The target was a DUF2867 domain-containing protein from Paenibacillus, represented by this sequence: MLLDRYLPNYQFYEKHQIEVYAEREEVFRAILNMKEADIFILRLLFRIRTIPAWLIGKSRMEENSGTFIKGMLKNGFVMLEEIVGQEFIVGAVGAFWKPVGNKPILVKSAEEFITLNDPSLAKAVMNFQLQLQPNGKLILLTETRIQTNSKTTWLKFYFYWLLIYPGSALIRHMLLRAIKAKAEKD

The starting design was a minibinder of 66 residues: DFEIPRELFSKETLKAFAKFAKIMLDILKEYDEEGSEDVERVYRIYRRMYEKLLEILKEMEEEEEQ

The two are predicted to dock like this:
């Protein structure tokens, strides 16, 4: 639902899910409090999807910045909306396939995200959502959507996507497993 | 048959793609889960990408010297 509000039109997507045997509140807390230091590969996921500054040899944000969500927000993502205990969605805009000399935050608010429509850029959203199934099982879902606004941008992103997708898929699987393990421990 | 249209990207961008592939190879080599066929498959994918990107960059450098 939030995905359709913020990015109803998209050309690339990635969906992952996992069953979690814990209370909704504990799972949501685990998502928000997962630390970068707990999962080495999460830092790479951040680099793959949103801010390619590391691609040009610049130093990246250190892992003691806290949670992986805070790391995303410091590196070009904006919190678009949060429904506590249920779903949150973050978004970013950029030429993700290009090296970046500086790390300007292109978008500072949900309103800026919605209204920015530059054909040379791509728009990305990522959510985490909890769904209670009829059988009483809780499902943790994450979906990423990317909108490109021109044929040229689509083509550039397509080859960038080929580069990053195998790693992204592996990292998403590991992330969901780590959140599940953390939530089920508590 | 991993093909990258080199005319679509600058040399700087292709170098960044190669660096990314190399970082993935280093991380996946250090990451060790018993029976992780998915990790091995992703490693082989990035190995092929890396080798192809290095070939392209080498060709571009040779053309610049002419």
């Amino acid at each position: 639902m939030l995905l359709d509000r913020y990015l109803p039109n998209y050309q690339f997507y990635e969906k992952h899910q996992i069953e979690v045997y814990a209370e909704r509140e504990e799972v949501f807390r685990a998502i928000l409090n997962m630390k970068e230091a707990d999962i080495f590969i999460l830092r790479l996921l951040f680099r793959i999807r949103t801010i390619p500054a590391w691609l040009i040899g610049k130093s990246r944000m250190e892992e003691n910045s806290g949670t992986f969500i805070k790391g995303m927000l410091k590196n070009g993502f904006v919190m678009l909306e949060e429904i506590v205990g249920q779903e949150f969605i973050v978004g970013a805009v950029g030429a993700f396939w290009k090296p970046v000399g500086n790390k300007p935050i292109l978008v500072k608010s949900a309103e800026e995200f919605i209204t920015l429509n530059d054909p040379s850029l791509a728009k990305a959203v990522m959510n985490f959502q909890l769904q209670l199934q009829p059988n009483g099982k809780l499902i943790l879902l994450t979906e990423t959507r990317i909108q490109t606004n021109s044929k040229t941008t689509w083509l550039k992103f397509y080859f960038y996507w080929l580069l990053i997708y195998p790693g992204s898929a592996l990292i998403r699987h590991m992330l969901l497993r780590a959140i599940k393990a953390k939530a089920e421990k508590d | 048959d991993f093909e990258i249209p080199r005319e679509l990207f600058s040399k700087e961008t292709l170098k960044a793609f190669a660096k990314f592939a190399k970082i993935m190879l280093d991380i996946l080599k250090e990451y060790d889960e018993e029976g992780s066929e998915d990790v091995e498959r992703v490693y082989r994918i990035y190995r092929r990408m890396y080798e192809k990107l290095l070939e392209i960059l080498k060709e571009m450098e040779e053309e610049e010297e002419q």

The site was largely hydrophobic. The binder's opening loop laid Pro5, Leu8 and Phe9 around target Phe159. Along its first helix, Phe17 met target Trp97, Tyr160 and Leu163, while Phe20 met target Trp54, Leu55, Leu163 and Ile164. Its second helix covered target Pro166 and Leu170 and carried Tyr46, which hydrogen-bonded to the target backbone at Leu163, Ile164 and Gly167. All structures and effects described here are a structural model's predictions, plausible but untested by experiment. Each variant was made from the best design so far, called the template, and compared with it.

The first variant combined Pro5 to Leu in the loop with Tyr46 to Asp in the second helix, and it underperformed in silico. Leu5 still lay against target Phe159, but the short, charged Asp46 lost the tyrosine's hydrogen bonds and only grazed target Leu163. Binder Val39 and Val42 also left target Leu170, suggesting that Tyr46 had helped to seat the helix.

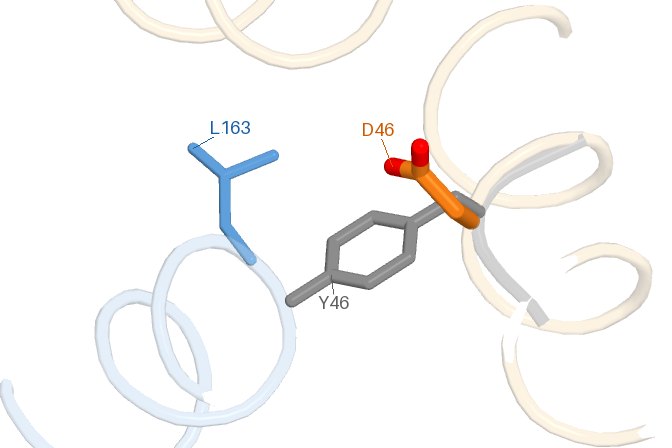
Tyr46 to Asp near target Leu163, with the old binder laid onto the new pose, the old side chain gray, the new one orange and the target blue. Here and below, any dashes link polar atoms that lie close in one sampled model; a bond that most other predictions lack is treated as absent in the text.

Glu12 to Val and Ala16 to Trp, both in the first helix, left predicted affinity about the same. Position 12 stayed at the fringe of target Pro99. The tryptophan rested on target Thr50 and Pro99, where alanine had hardly made contact, but the added coverage brought no net benefit, and the template was retained.

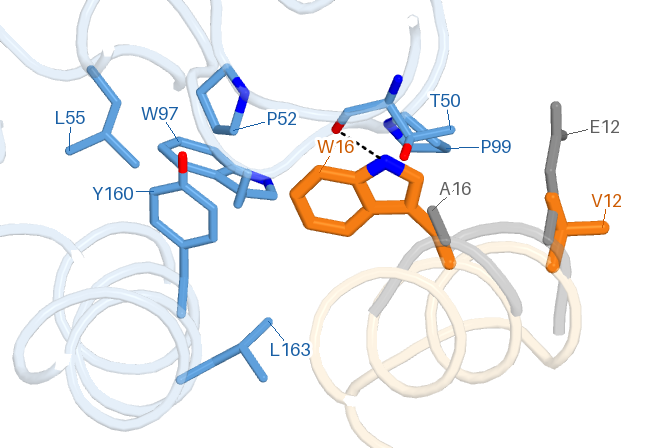
Ala16 to Trp and Glu12 to Val, with target residues including Thr50, Trp97 and Pro99.

With Tyr46 to Ile and Met49 to Ser in the second helix, the predicted effect was strongly negative. The binder could no longer be placed reliably. Both original side chains had covered target Leu163 and Pro166, so the likely cause was a loss of nonpolar surface together with the tyrosine's hydrogen bonds.

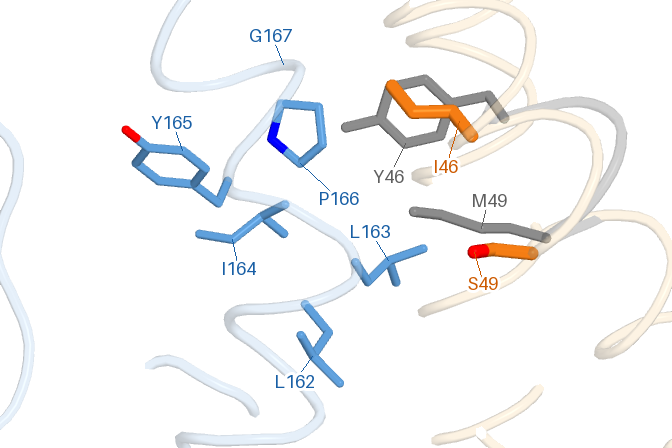
Tyr46 to Ile and Met49 to Ser beside the target stretch from Leu162 to Gly167.

A variant carrying Lys19 to Glu and Ile27 to Ala in the first helix outperformed the template in silico. Lys19 had only brushed target Trp54, and Glu19 found no lasting partner. Position 27 exchanged target Ile41 and Leu44 for Leu45, while binder Glu30 came to rest on target Leu44. The smaller side chain may have let the helix settle differently, although neither mutation was tested alone. Both were carried forward.

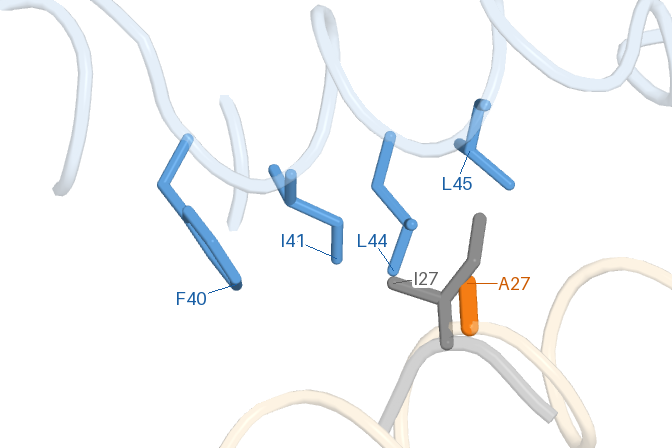
Ile27 to Ala among target Phe40, Ile41, Leu44 and Leu45.

Leu8 to Asp in the loop and Ala16 to Leu in the first helix made the modelled interaction much weaker. No dependable binding geometry emerged. In the template, Ala16 had lain against target Pro99, and Leu8 against target Leu155, Lys156 and Phe159. Since position 16 had already accepted tryptophan, the likelier problem was a carboxylate in place of the leucine, as charged groups are costly to withdraw from water.

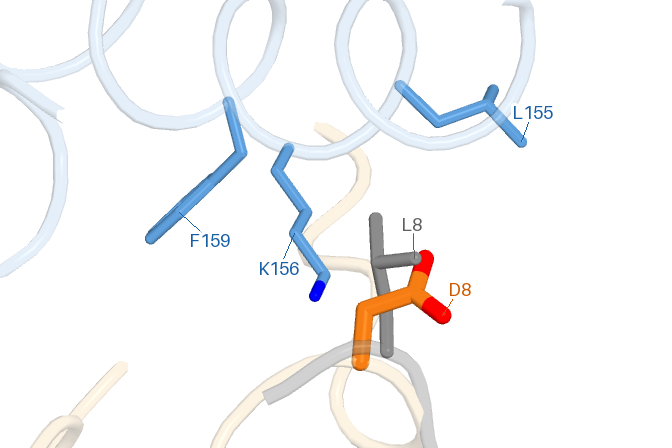
Leu8 to Asp with target Leu155, Lys156 and Phe159.

Thr13 to Arg and Glu30 to Pro, near opposite ends of the first helix, gave a variant far inferior by the score. Arg13 remained peripheral, skimming target Lys98 as well as Trp97 and Pro99, and Pro30 lost the contact with target Leu44. Binder Phe17 also parted from target Trp97 and Tyr160. Proline lacks the amide hydrogen that a helix relies on, so distortion was a plausible cause, as was repulsion between the arginine and the target lysine.

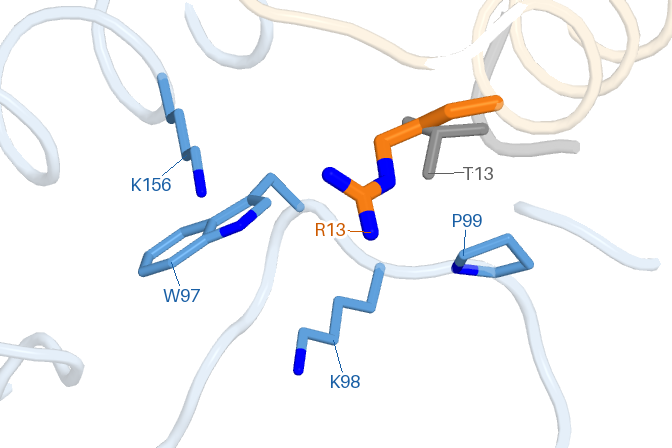
Thr13 to Arg near target Trp97, Lys98, Pro99 and Lys156.

When Leu8 to Pro was paired with Tyr46 to Glu, predicted affinity was much lower. The binder's position became uncertain, leaving only the old contacts as a guide. The mutations removed both the loop leucine beside target Phe159 and the helix tyrosine beside target Pro166, and probably weakened separate parts of the interface at once.

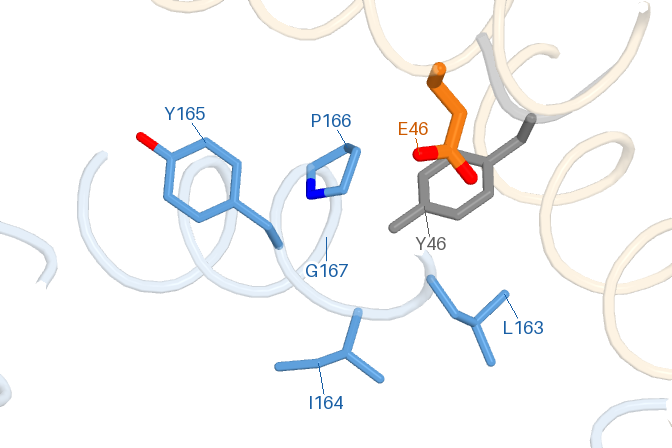
Tyr46 to Glu alongside target residues Leu163 to Gly167.

Phe17 to Val with Tyr46 to Asn underperformed by a wide margin in silico, and no trustworthy complex was obtained. Each helix had given up an aromatic ring bordering target Leu163. Valine presumably could not span the distance to target Trp97 and Tyr160, and asparagine, although able to donate hydrogen bonds, has much less reach than tyrosine.

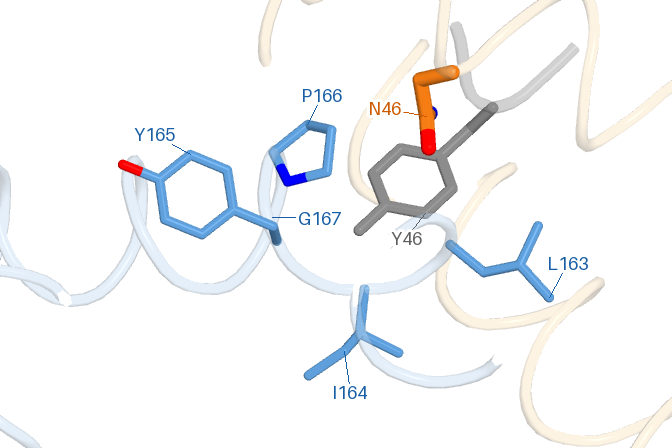
Tyr46 to Asn with target Leu163, Ile164, Tyr165, Pro166 and Gly167.

Ile23 to Gly in the first helix and Asp38 to Glu in the second had a positive predicted effect. Glycine gave up the isoleucine's contacts with target Thr50 and Pro52, but binder Met24 and Ala27 now reached target Leu45 and Leu44, respectively. Whereas Asp38 had scarcely met target Leu170, the longer Glu38 lay against it, hydrogen-bonded to target His173 and formed a salt bridge with target Arg177. The gain could have come from a closer fit, the new polar bonds or both. This variant became the template.

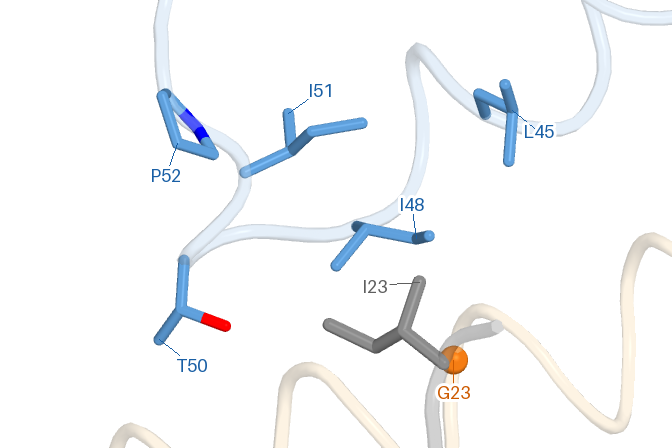
Ile23 to Gly amid target Leu45, Ile48, Thr50, Ile51 and Pro52.

After Glu12 to Val and Glu19 to Ile, the modelled interaction was essentially unchanged. Position 12 again only skirted target Pro99. Glu19 lay against target Thr50 in the current template, and isoleucine did the same, which suggested that this contact was undemanding about side-chain chemistry. Neither mutation was kept.

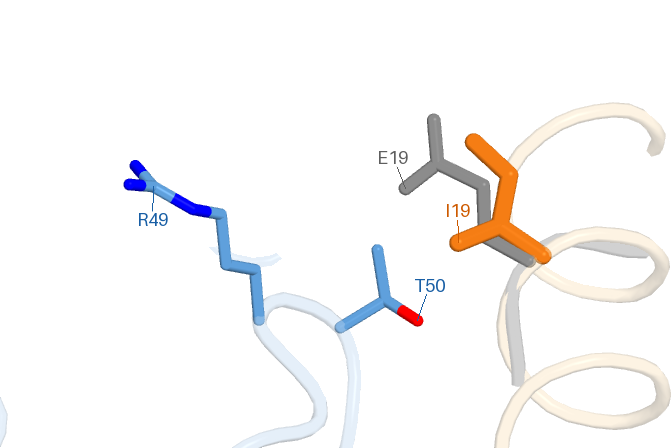
Glu19 to Ile next to target Arg49 and Thr50.

Glu3 to Leu in the loop and Met49 to Val in the second helix came out about level by the score, so the template stood. Position 3 made only glancing contact with target Phe159 in either form. Valine drew back from target Leu163, implying that the methionine's contact there had contributed little.

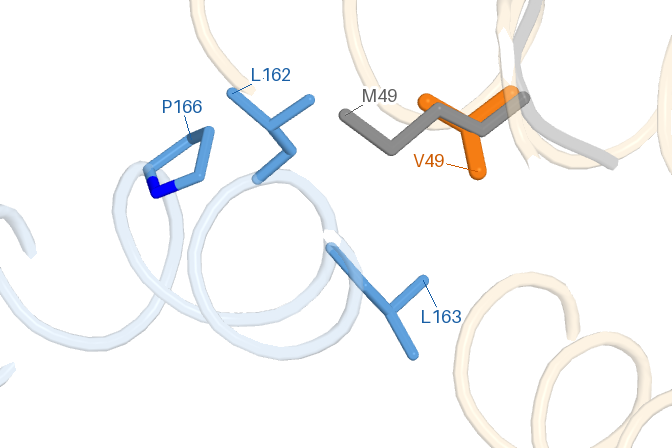
Met49 to Val facing target Leu162, Leu163 and Pro166.

Pro5 to Met together with Gly23 to Tyr lowered predicted affinity. Met5 preserved the contact with target Phe159. Tyr23 hydrogen-bonded to the backbone of target Leu45 and lodged among target Ile48, Thr50, Ile51, Pro52 and Leu55, but binder Met24 and Ala27 lost their recently gained contacts, and binder Phe2 left target Leu162. The bulky ring may have made its own contacts at the expense of the surrounding fit.

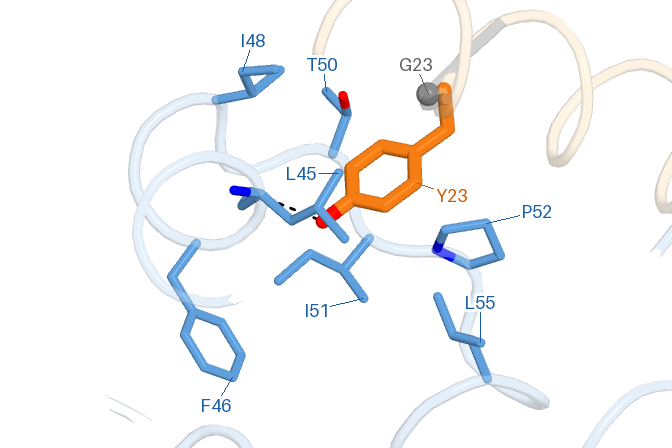
Gly23 to Tyr with target residues including Leu45, Ile48, Pro52 and Leu55.

The loop mutations Phe2 to His and Phe9 to Arg weakened the modelled interaction. Phe2 had covered target Leu162 and Leu163, and Phe9 had lain against target Lys156 and Phe159. Neither replacement held a persistent contact. Binder Pro5 and Glu7 picked up target Leu155 and Lys156, respectively, but this apparently did not compensate for offering polar side chains to a mostly nonpolar surface.

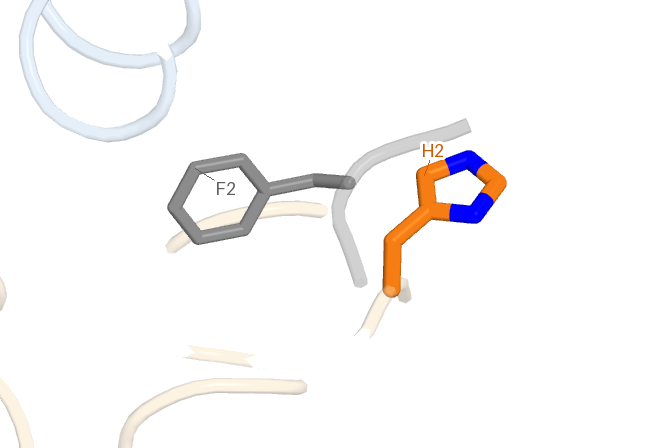
Phe2 to His, with the old binder laid onto the new pose and no target residue near enough to be drawn.

For Ala16 to Ile and Val42 to Ala, one in each helix, the predicted effect was sharply negative. Ile16 extended from target Pro99 to Thr50 and Val100. Ala42, however, hardly reached target Pro166, where valine had covered both Pro166 and Leu170. Binder Glu38 also came off target Leu170, and Tyr46 lost its hydrogen bond to target Ile164. Val42 probably supported the seating of the second helix, although the branched isoleucine may also have shifted the binder.

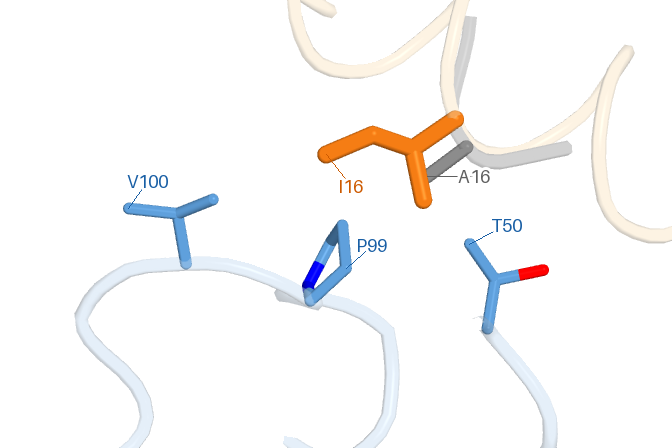
Ala16 to Ile beside target Thr50, Pro99 and Val100.

The combination of Pro5 to Trp and Phe17 to Met was inferior by the score. Despite its size, Trp5 engaged only target Phe159, as proline had. Met17 kept target Leu163 but lost Tyr160, and binder Phe2 slipped off target Leu162. A flexible chain was perhaps a poor substitute for a ring beside the target tyrosine. The loss of the rigid proline could also have mattered, since every variant that replaced it underperformed.

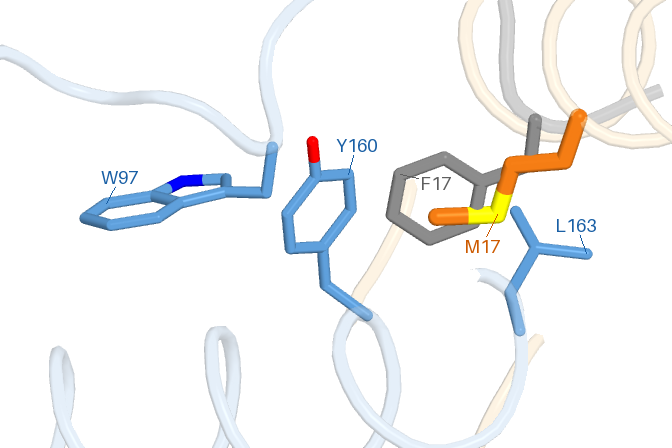
Phe17 to Met with target Trp97, Tyr160 and Leu163.

With Glu3 to Asn and Met49 to Tyr, predicted affinity was higher. Asn3 stayed on the margin of target Phe159. Where methionine had engaged only target Leu163, Tyr49 covered Leu162 as well and hydrogen-bonded to its backbone, and binder Ala16 gained contact with target Thr50. The tyrosine seemed the likelier contributor, as it could serve both nonpolar side chains and a polar main chain, but its effect was not isolated. Both mutations entered the template.

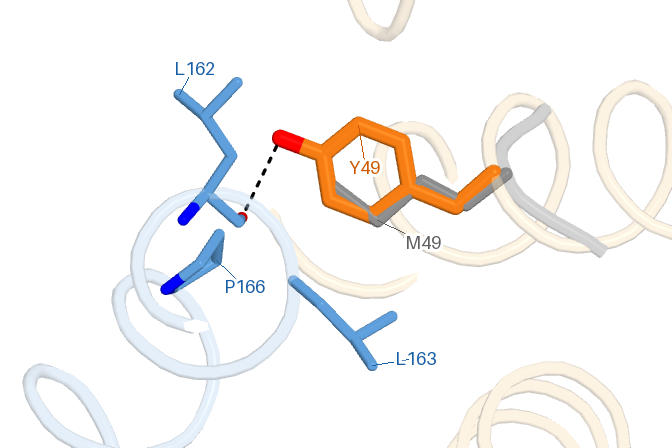
Met49 to Tyr against target Leu162, Leu163 and Pro166.

Ile45 to Leu and Tyr46 to Phe, neighbours in the second helix, underperformed the template in silico. The leucine maintained contact with target Pro166. The phenylalanine still lay on target Leu163 and Gly167, but lost Pro166 and all of the tyrosine's backbone hydrogen bonds. This suggested that the hydroxyl mattered in addition to the ring, although a cost at binder position 45 could not be excluded.

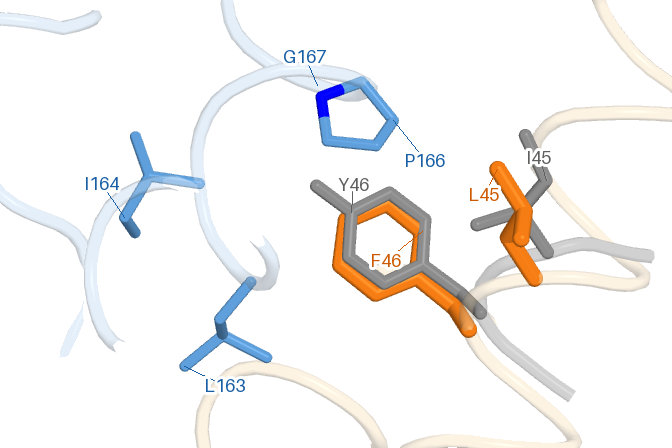
Tyr46 to Phe and Ile45 to Leu with target Leu163, Ile164, Pro166 and Gly167.

The best design therefore carried Glu3 to Asn, Lys19 to Glu, Ile23 to Gly, Ile27 to Ala, Asp38 to Glu and Met49 to Tyr. It was far superior to the starting design by the score, and its interface was predicted with confidence.

Its sequence was: DFNIPRELFSKETLKAFAEFAKGMLDALKEYDEEGSEEVERVYRIYRRYYEKLLEILKEMEEEEEQ

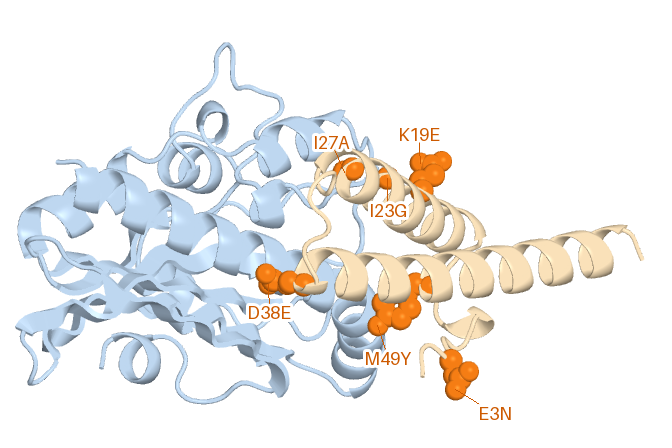
The whole final complex, with the target pale blue, the binder pale orange and the side chains that differ from the start as orange spheres.

Overall, the predictions favored a binder that covered the target's nonpolar surface from Leu155 to Met174 while hydrogen-bonding to the backbone within it. In the binder's second helix, that meant tyrosines at positions 46 and 49, valine at 42 against target Pro166 and Leu170, and a glutamate at 38 long enough to reach target His173. In the loop, they favored keeping Phe2, Pro5, Leu8 and Phe9 around target Phe159 and its neighbours. In the first helix, they favored an aromatic ring at 17, alongside the unmutated Phe20, and small residues at 23 and 27, facing the region around target Leu45.

Binder positions 3, 12 and 19 appeared tolerant, and extra contacts from bulky residues at 16 or 23 brought no predicted gain. Because mutations came in pairs, these individual preferences remained inferences. The predictions disfavored variants with polar or charged replacements for the loop's hydrophobic residues, proline at 8 or 30, a smaller side chain at 42 and, most consistently, any of the tested substitutes for Tyr46.